The target was the UPF0147 protein MsAm2_02490 from Methanosarcinaceae archaeon Am2.

Target sequence: MATDEYNETIAQCVMELDMIANDTSVPRNIRRSVTEIISILQNDNQELFLRATSGLSILSDVSSDPNLPMHTGTLIWSILGKLETIPPEV

Starting minibinder sequence: PSELEKYIEENKDKFLPKEYELLMKHVKKLSPEEQKKVLEKVKELVERRKNGEDYEDLREEAFEWAKSQGSAMGPIRMIIRILLTRAAQ

Co-folded model of the target and the binder:
Amino acid sequence: MATDEYNETIAQCVMELDMIANDTSVPRNIRRSVTEIISILQNDNQELFLRATSGLSILSDVSSDPNLPMHTGTLIWSILGKLETIPPEV
Amino acid sequence: PSELEKYIEENKDKFLPKEYELLMKHVKKLSPEEQKKVLEKVKELVERRKNGEDYEDLREEAFEWAKSQGSAMGPIRMIIRILLTRAAQ
Repeated sequence: MATDEYNETIAQCVMELDMIANDTSVPRNIRRSVTEIISILQNDNQELFLRATSGLSILSDVSSDPNLPMHTGTLIWSILGKLETIPPEV
Repeated sequence: PSELEKYIEENKDKFLPKEYELLMKHVKKLSPEEQKKVLEKVKELVERRKNGEDYEDLREEAFEWAKSQGSAMGPIRMIIRILLTRAAQ
């Protein structure tokens, strides 16, 4: 039950990241980083906590990129907040 | 090595290799003063977690505290996330 909630959170974040990856107003290096994050979050061979933590590390780097468009930055902060809620195993 | 780095090494066996890599990546972004503040906060949070306080409550409090740390907020949130999770076990 709780694990299904966190899988749903991951799925929502992947959907939002995919929107960024397909937004041609976003610089290519950022879109590539976002695509890498999606791959990390969907890696079923890793625990949810590690997937979220690895993705957050890259997303944090993206959030500080000076070429990040403002509308994309707002969305990235929302995604950061969602991923940060994913806890370690119980 | 800083006191924060020593603390991480004392708990090294509690981290997956990737978690240790991410920890050190973000620690290196902090000044010595920032590392000292983070260590004090982490020790407090880890003790409270071991005493039964809820993980989500501690994480939210810690992240609010990190907002006051300016440009170090990002690295601090990552360090706290990993240490609060693993060092409290």

Nothing was measured experimentally; all structures and binding effects were computational predictions.

When Phe63→Leu was introduced into the starting design in step 1, predicted binding improved. Phe63, in binder helix 4, had rested against the target's Glu84, whereas the smaller leucine only grazed it. A bulky aromatic ring may have been a poor neighbour for this acidic residue, although the contacts did not establish the cause. The Leu63 design became the baseline.

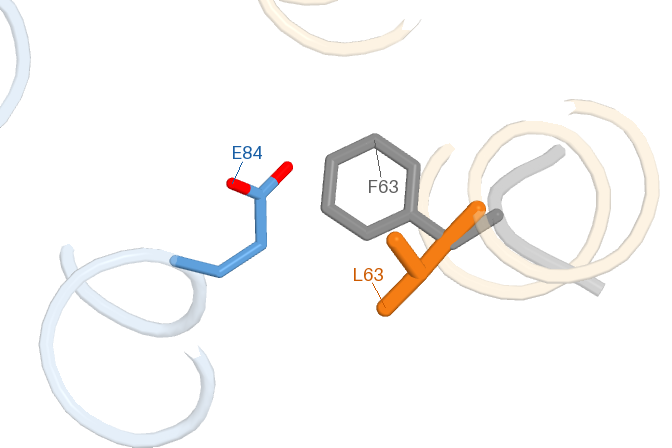
Phe63→Leu beside target Glu84, with the old side chain in gray, the new one in orange and the target residue in blue. Only one of the repeated predictions is pictured each time, with dashes for its possible hydrogen bonds; only those that persist from model to model count as bonds in the text.

After Val38→Ala in step 2, the computed affinity was far lower. Val38, in binder helix 3, had made no sustained contact with the target, yet the variant could not be placed reliably on it. Removing two methyl groups may have disturbed the binder's own packing. Valine was retained.

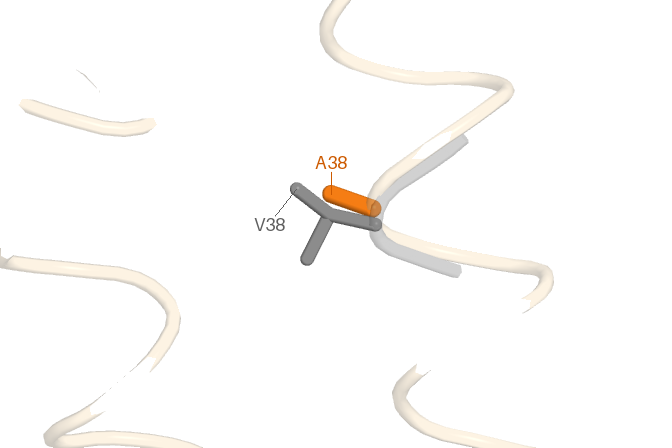
Val38→Ala, with no target residue near enough to be drawn.

In step 3, grafting Arg77→Lys onto the baseline left its modelled grip essentially unchanged. Arg77, in binder helix 5, had formed a salt bridge with target Glu84. Lysine preserved the bridge and also lay against that residue, suggesting that either positive side chain could serve. The baseline kept arginine.

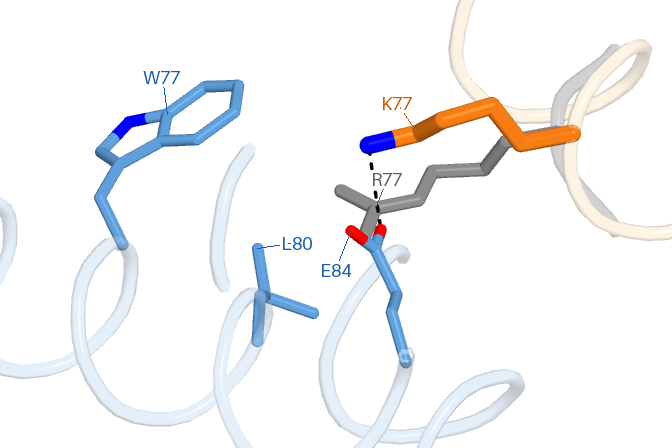
Arg77→Lys with target Trp77, Leu80 and Glu84.

When Ser31→Thr was introduced in step 4, predicted binding stayed about the same. Neither small polar side chain engaged the target persistently from this binder loop, and the substitution was not adopted.

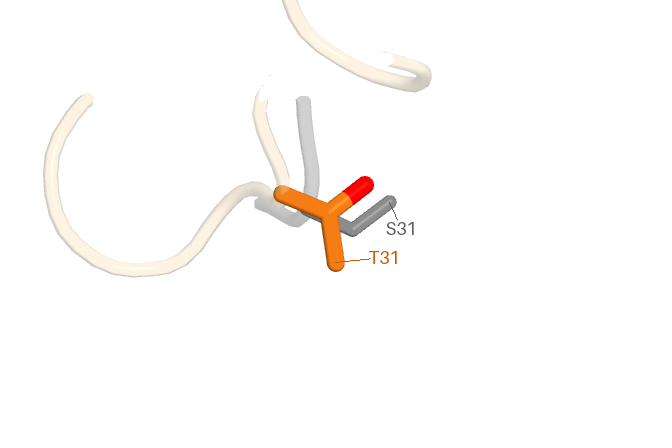
Ser31→Thr, with no target residue within drawing distance.

After Arg81→Lys in step 5, the expected affinity fell sharply. From binder helix 5, Arg81 had lain against target Phe49 and Leu56 while hydrogen bonding to Thr53 and the backbone of Glu84 and Ile86. The lysine variant had no dependable bound arrangement and was discarded. Charge alone was apparently insufficient, probably because a single amino group could not span the partners reached by arginine's broad guanidinium group.

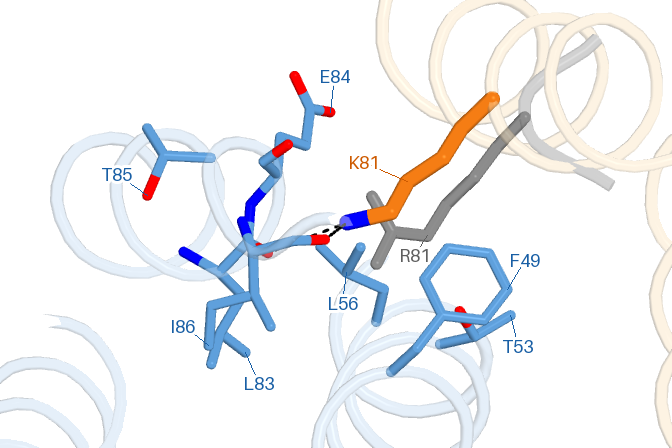
Arg81→Lys among target residues including Phe49, Thr53, Leu56, Glu84 and Ile86.

In step 6, grafting His26→Phe and Arg59→Asn onto the baseline greatly loosened its predicted grip. His26, in binder helix 2, had hydrogen bonded to target Ser57, while Arg59, in helix 4, had only brushed target Glu84 and Thr85. The variant's placement was uncertain. Phenylalanine could not supply histidine's hydrogen bond, a plausible cost, but the two effects were not separated. Neither substitution was kept.

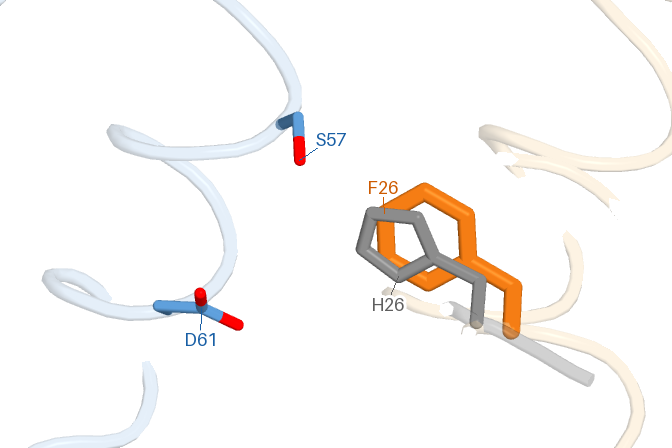
His26→Phe with target Ser57 and Asp61.

When Lys18→Glu and Thr85→Ala were introduced together in step 7, predicted binding improved greatly. Position 18, in binder helix 2, stayed against target Leu50 despite the charge reversal, and position 85, in helix 5, stayed against target Phe49 and Pro88. Elsewhere, binder Arg59 settled against the target's Thr85, and binder Arg86 against its Phe49. The smaller alanine may have allowed a closer approach, although neither substitution could be credited alone. Both entered the baseline.

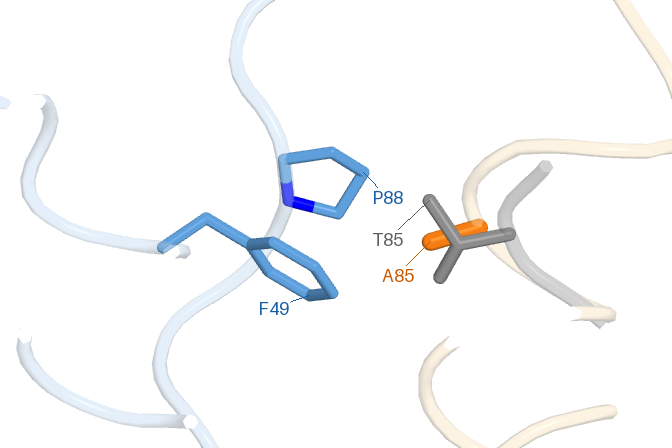
Binder Thr85→Ala with target Phe49 and Pro88.

After Ala85→Leu in step 8, the computed affinity was much lower, and no trustworthy complex emerged. Binder Ala85 had already touched target Phe49 and Pro88, so leucine probably crowded this patch despite matching its hydrophobic character. Alanine was retained.

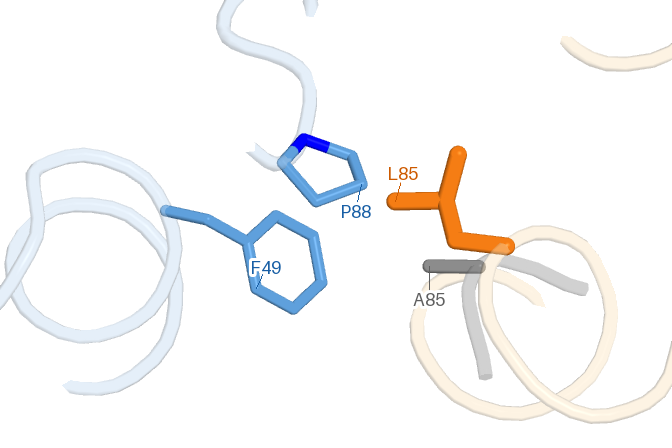
Ala85→Leu beside target Phe49 and Pro88.

In step 9, grafting Glu18→Lys and Arg81→Val onto the baseline severely loosened its modelled grip, leaving the binding mode unresolved. The first substitution restored the original lysine at the position facing target Leu50. The second removed the side chain that had hydrogen bonded to target Thr53 and the backbone of Glu84 and Ile86. Given step 5, the short, nonpolar valine was the likelier cause, but the reversion could have contributed. Both were dropped.

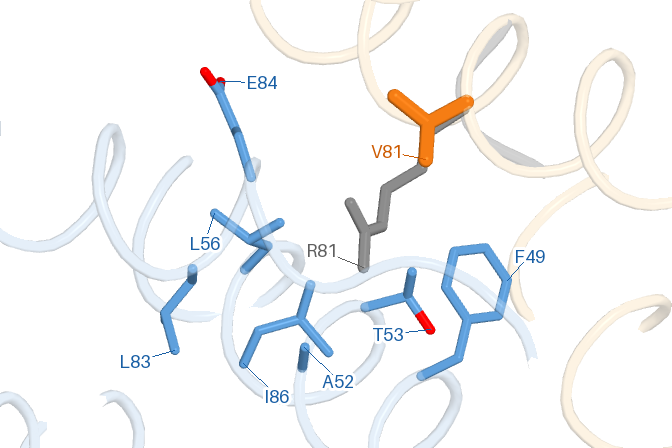
Arg81→Val among target residues including Phe49, Thr53, Leu56 and Glu84.

When Leu22→Trp and Ile82→Leu were introduced in step 10, predicted binding was greatly weakened. Leu22 in binder helix 2 and Ile82 in helix 5 had both pressed against target Thr53, and the variant could not be positioned with confidence. The large indole may have overfilled this junction, or leucine's different branching may have spoiled the fit. The baseline was unchanged.

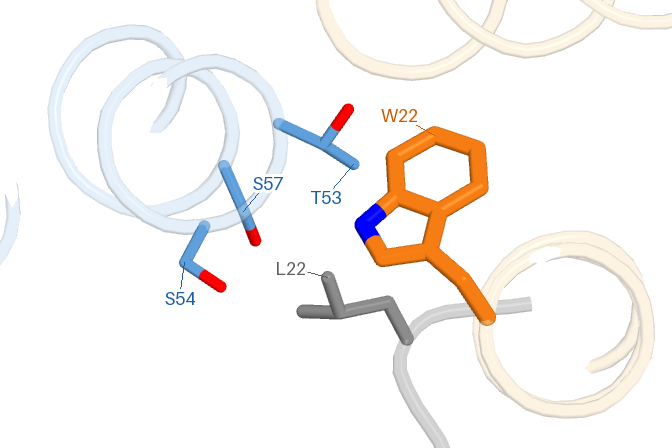
Leu22→Trp with target Thr53, Ser54 and Ser57.

After Arg81→His in step 11, the expected affinity was far lower. Histidine contacted target Phe49, Thr53, Leu56 and Glu84 and preserved the hydrogen bond to Thr53, but lacked those to the backbone of Glu84 and Ile86. Binder Met78 also lost contact with target Thr53, while binder Arg77 gained packing against target Glu84. Reaching the target backbone therefore appeared to be central to the role of Arg81, which was retained.

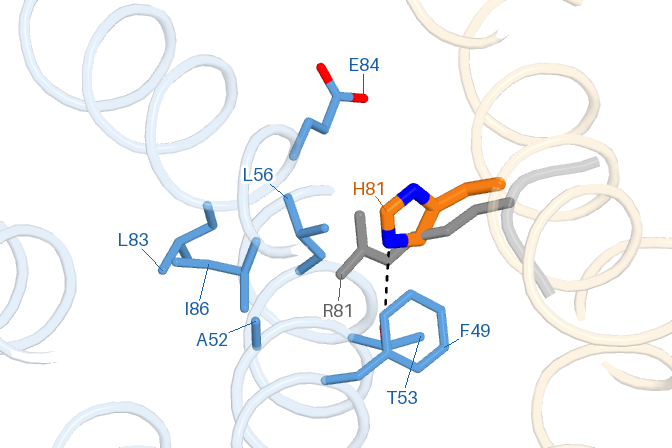
Arg81→His among target residues including Phe49, Thr53, Leu56, Glu84 and Ile86.

In step 12, grafting Glu19→Thr and Leu63→Arg onto the baseline sharply loosened its predicted grip. Glu19, in binder helix 2, had sat near the like charge of target Glu47, whereas threonine just skimmed target Leu50. Binder Arg63 replaced a marginal contact with a salt bridge to target Glu84, and binder Gln89 gained a hydrogen bond to the backbone of target Glu89. However, binder Glu18 and Arg59 lost their packing against target Leu50 and Thr85, respectively, and binder Arg86 lost its salt bridge to target Glu47. These losses may have outweighed the better local charge pairing. Neither substitution was kept.

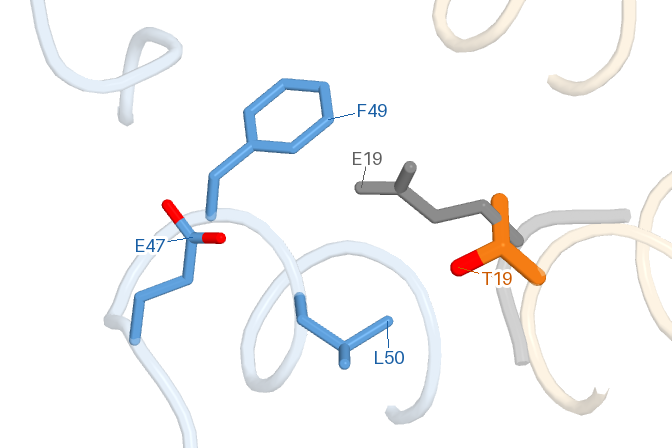
Glu19→Thr with target Glu47, Phe49 and Leu50.

When Ala85→Val was introduced in step 13, modelled binding was weakened. Valine still met target Phe49 and Pro88, but the neighbouring binder Arg86 no longer lay against Phe49. Together with the threonine and leucine designs, this suggested that extra bulk at binder position 85 hindered a close fit. Alanine stayed.

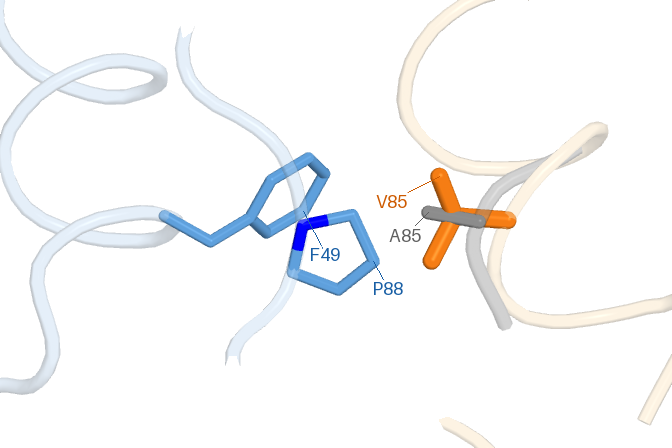
Ala85→Val beside target Phe49 and Pro88.

After Lys25→Glu in step 14, the computed affinity was about the same. Lys25, in binder helix 2, had formed a hydrogen bond with target Ser57 and a salt bridge with Asp61, whereas glutamate scarcely reached Ser57. The contacts did not explain why these losses were tolerated. The baseline kept lysine.

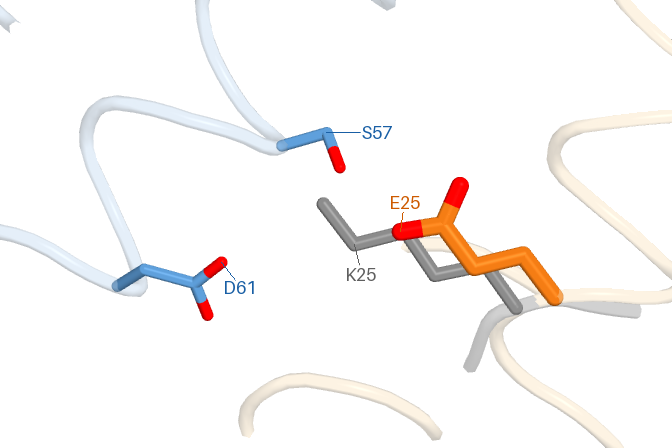
Lys25→Glu with target Ser57 and Asp61.

In step 15, grafting Met78→Ile onto the baseline improved its predicted grip. Met78, in binder helix 5, had covered target Thr53, Leu56 and Ser57, while isoleucine contacted only the latter two. Binder Arg81 now packed against target Thr53, and binder Leu16 and Leu63 closed onto target Leu50 and Glu84, respectively. The shorter, less flexible side chain may have let the surrounding interface seat more snugly. Ile78 joined the baseline.

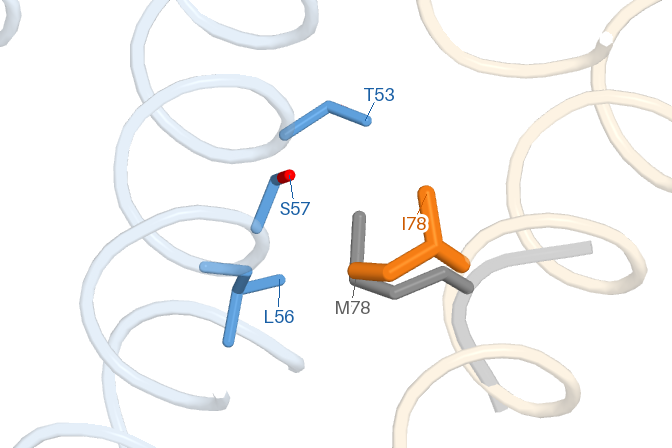
Met78→Ile with target Thr53, Leu56 and Ser57.

When Gly74→Ser was introduced in step 16, predicted binding was essentially unchanged. Both residues made only glancing contact with target Ser60 from binder helix 5, and the added hydroxyl found no steady partner on the target. Glycine was retained.

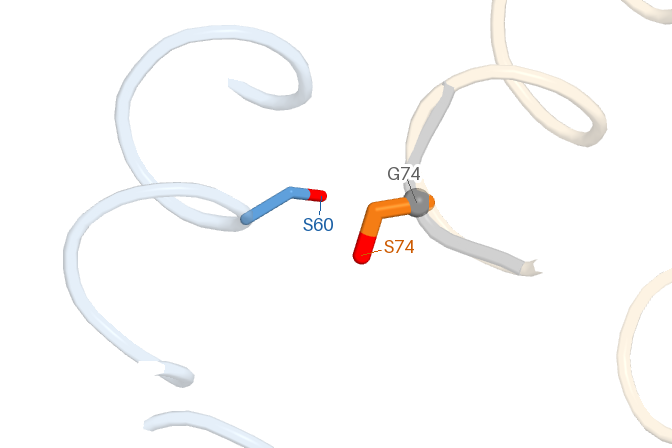
Gly74→Ser beside target Ser60.

After Leu16→Met in step 17, the expected affinity was much the same. Leu16, in a binder loop, had leaned on target Leu50. Methionine did not sustain that contact, but binder Met73 gained one with target Trp77, possibly offsetting the loss. The substitution was not adopted.

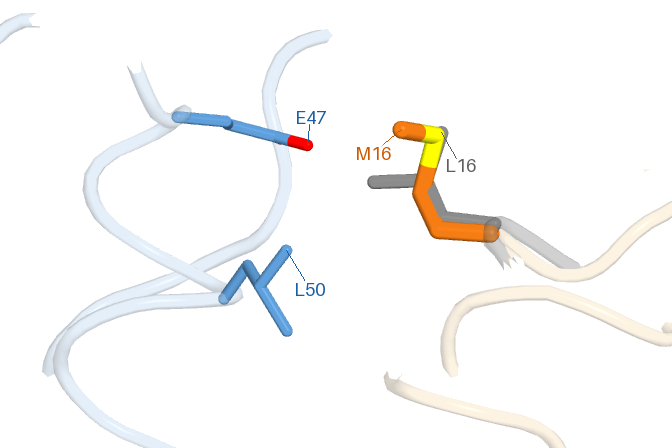
Leu16→Met with target Glu47 and Leu50.

The best design overall was that of step 15, which carried Lys18→Glu, Phe63→Leu, Met78→Ile and Thr85→Ala. It was predicted to bind far better than the starting design, and its interface was modelled with confidence.

Final sequence: PSELEKYIEENKDKFLPEEYELLMKHVKKLSPEEQKKVLEKVKELVERRKNGEDYEDLREEALEWAKSQGSAMGPIRIIIRILLARAAQ

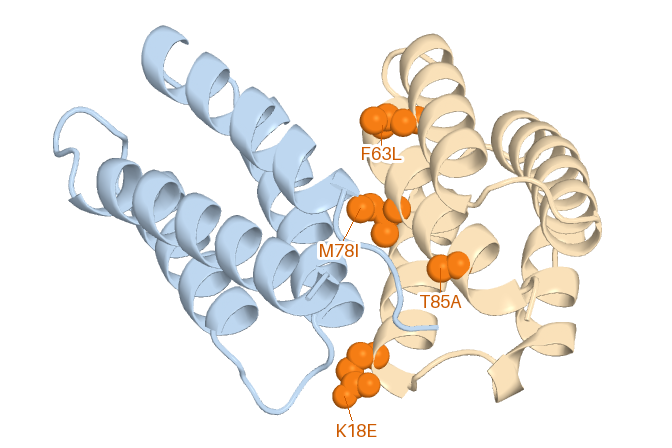
The final complex, with the target in pale blue, the binder in pale orange and side chains differing from the start as orange spheres.

Overall, the predictions favored an interface centred on binder helix 5, with arginine at position 81 lying across target Phe49, Thr53 and Leu56 and hydrogen bonding to Thr53 and the backbone of Glu84 and Ile86. Around it they favored compact nonpolar side chains: binder Ala85 against target Phe49 and Pro88, binder Ile78 against target Leu56 and Ser57, and binder Leu63 beside target Glu84. Binder Leu22 and Ile82 flanked target Thr53, binder His26 hydrogen bonded to target Ser57, and binder Glu18 met target Leu50, although these positions were changed only in pairs. Either arginine or lysine at binder position 77 suited target Glu84, while the salt bridge from binder Lys25 appeared dispensable. The predictions argued against replacing binder Arg81, enlarging Ala85 or trimming Val38, and against assuming that an added salt bridge would compensate for contacts lost elsewhere.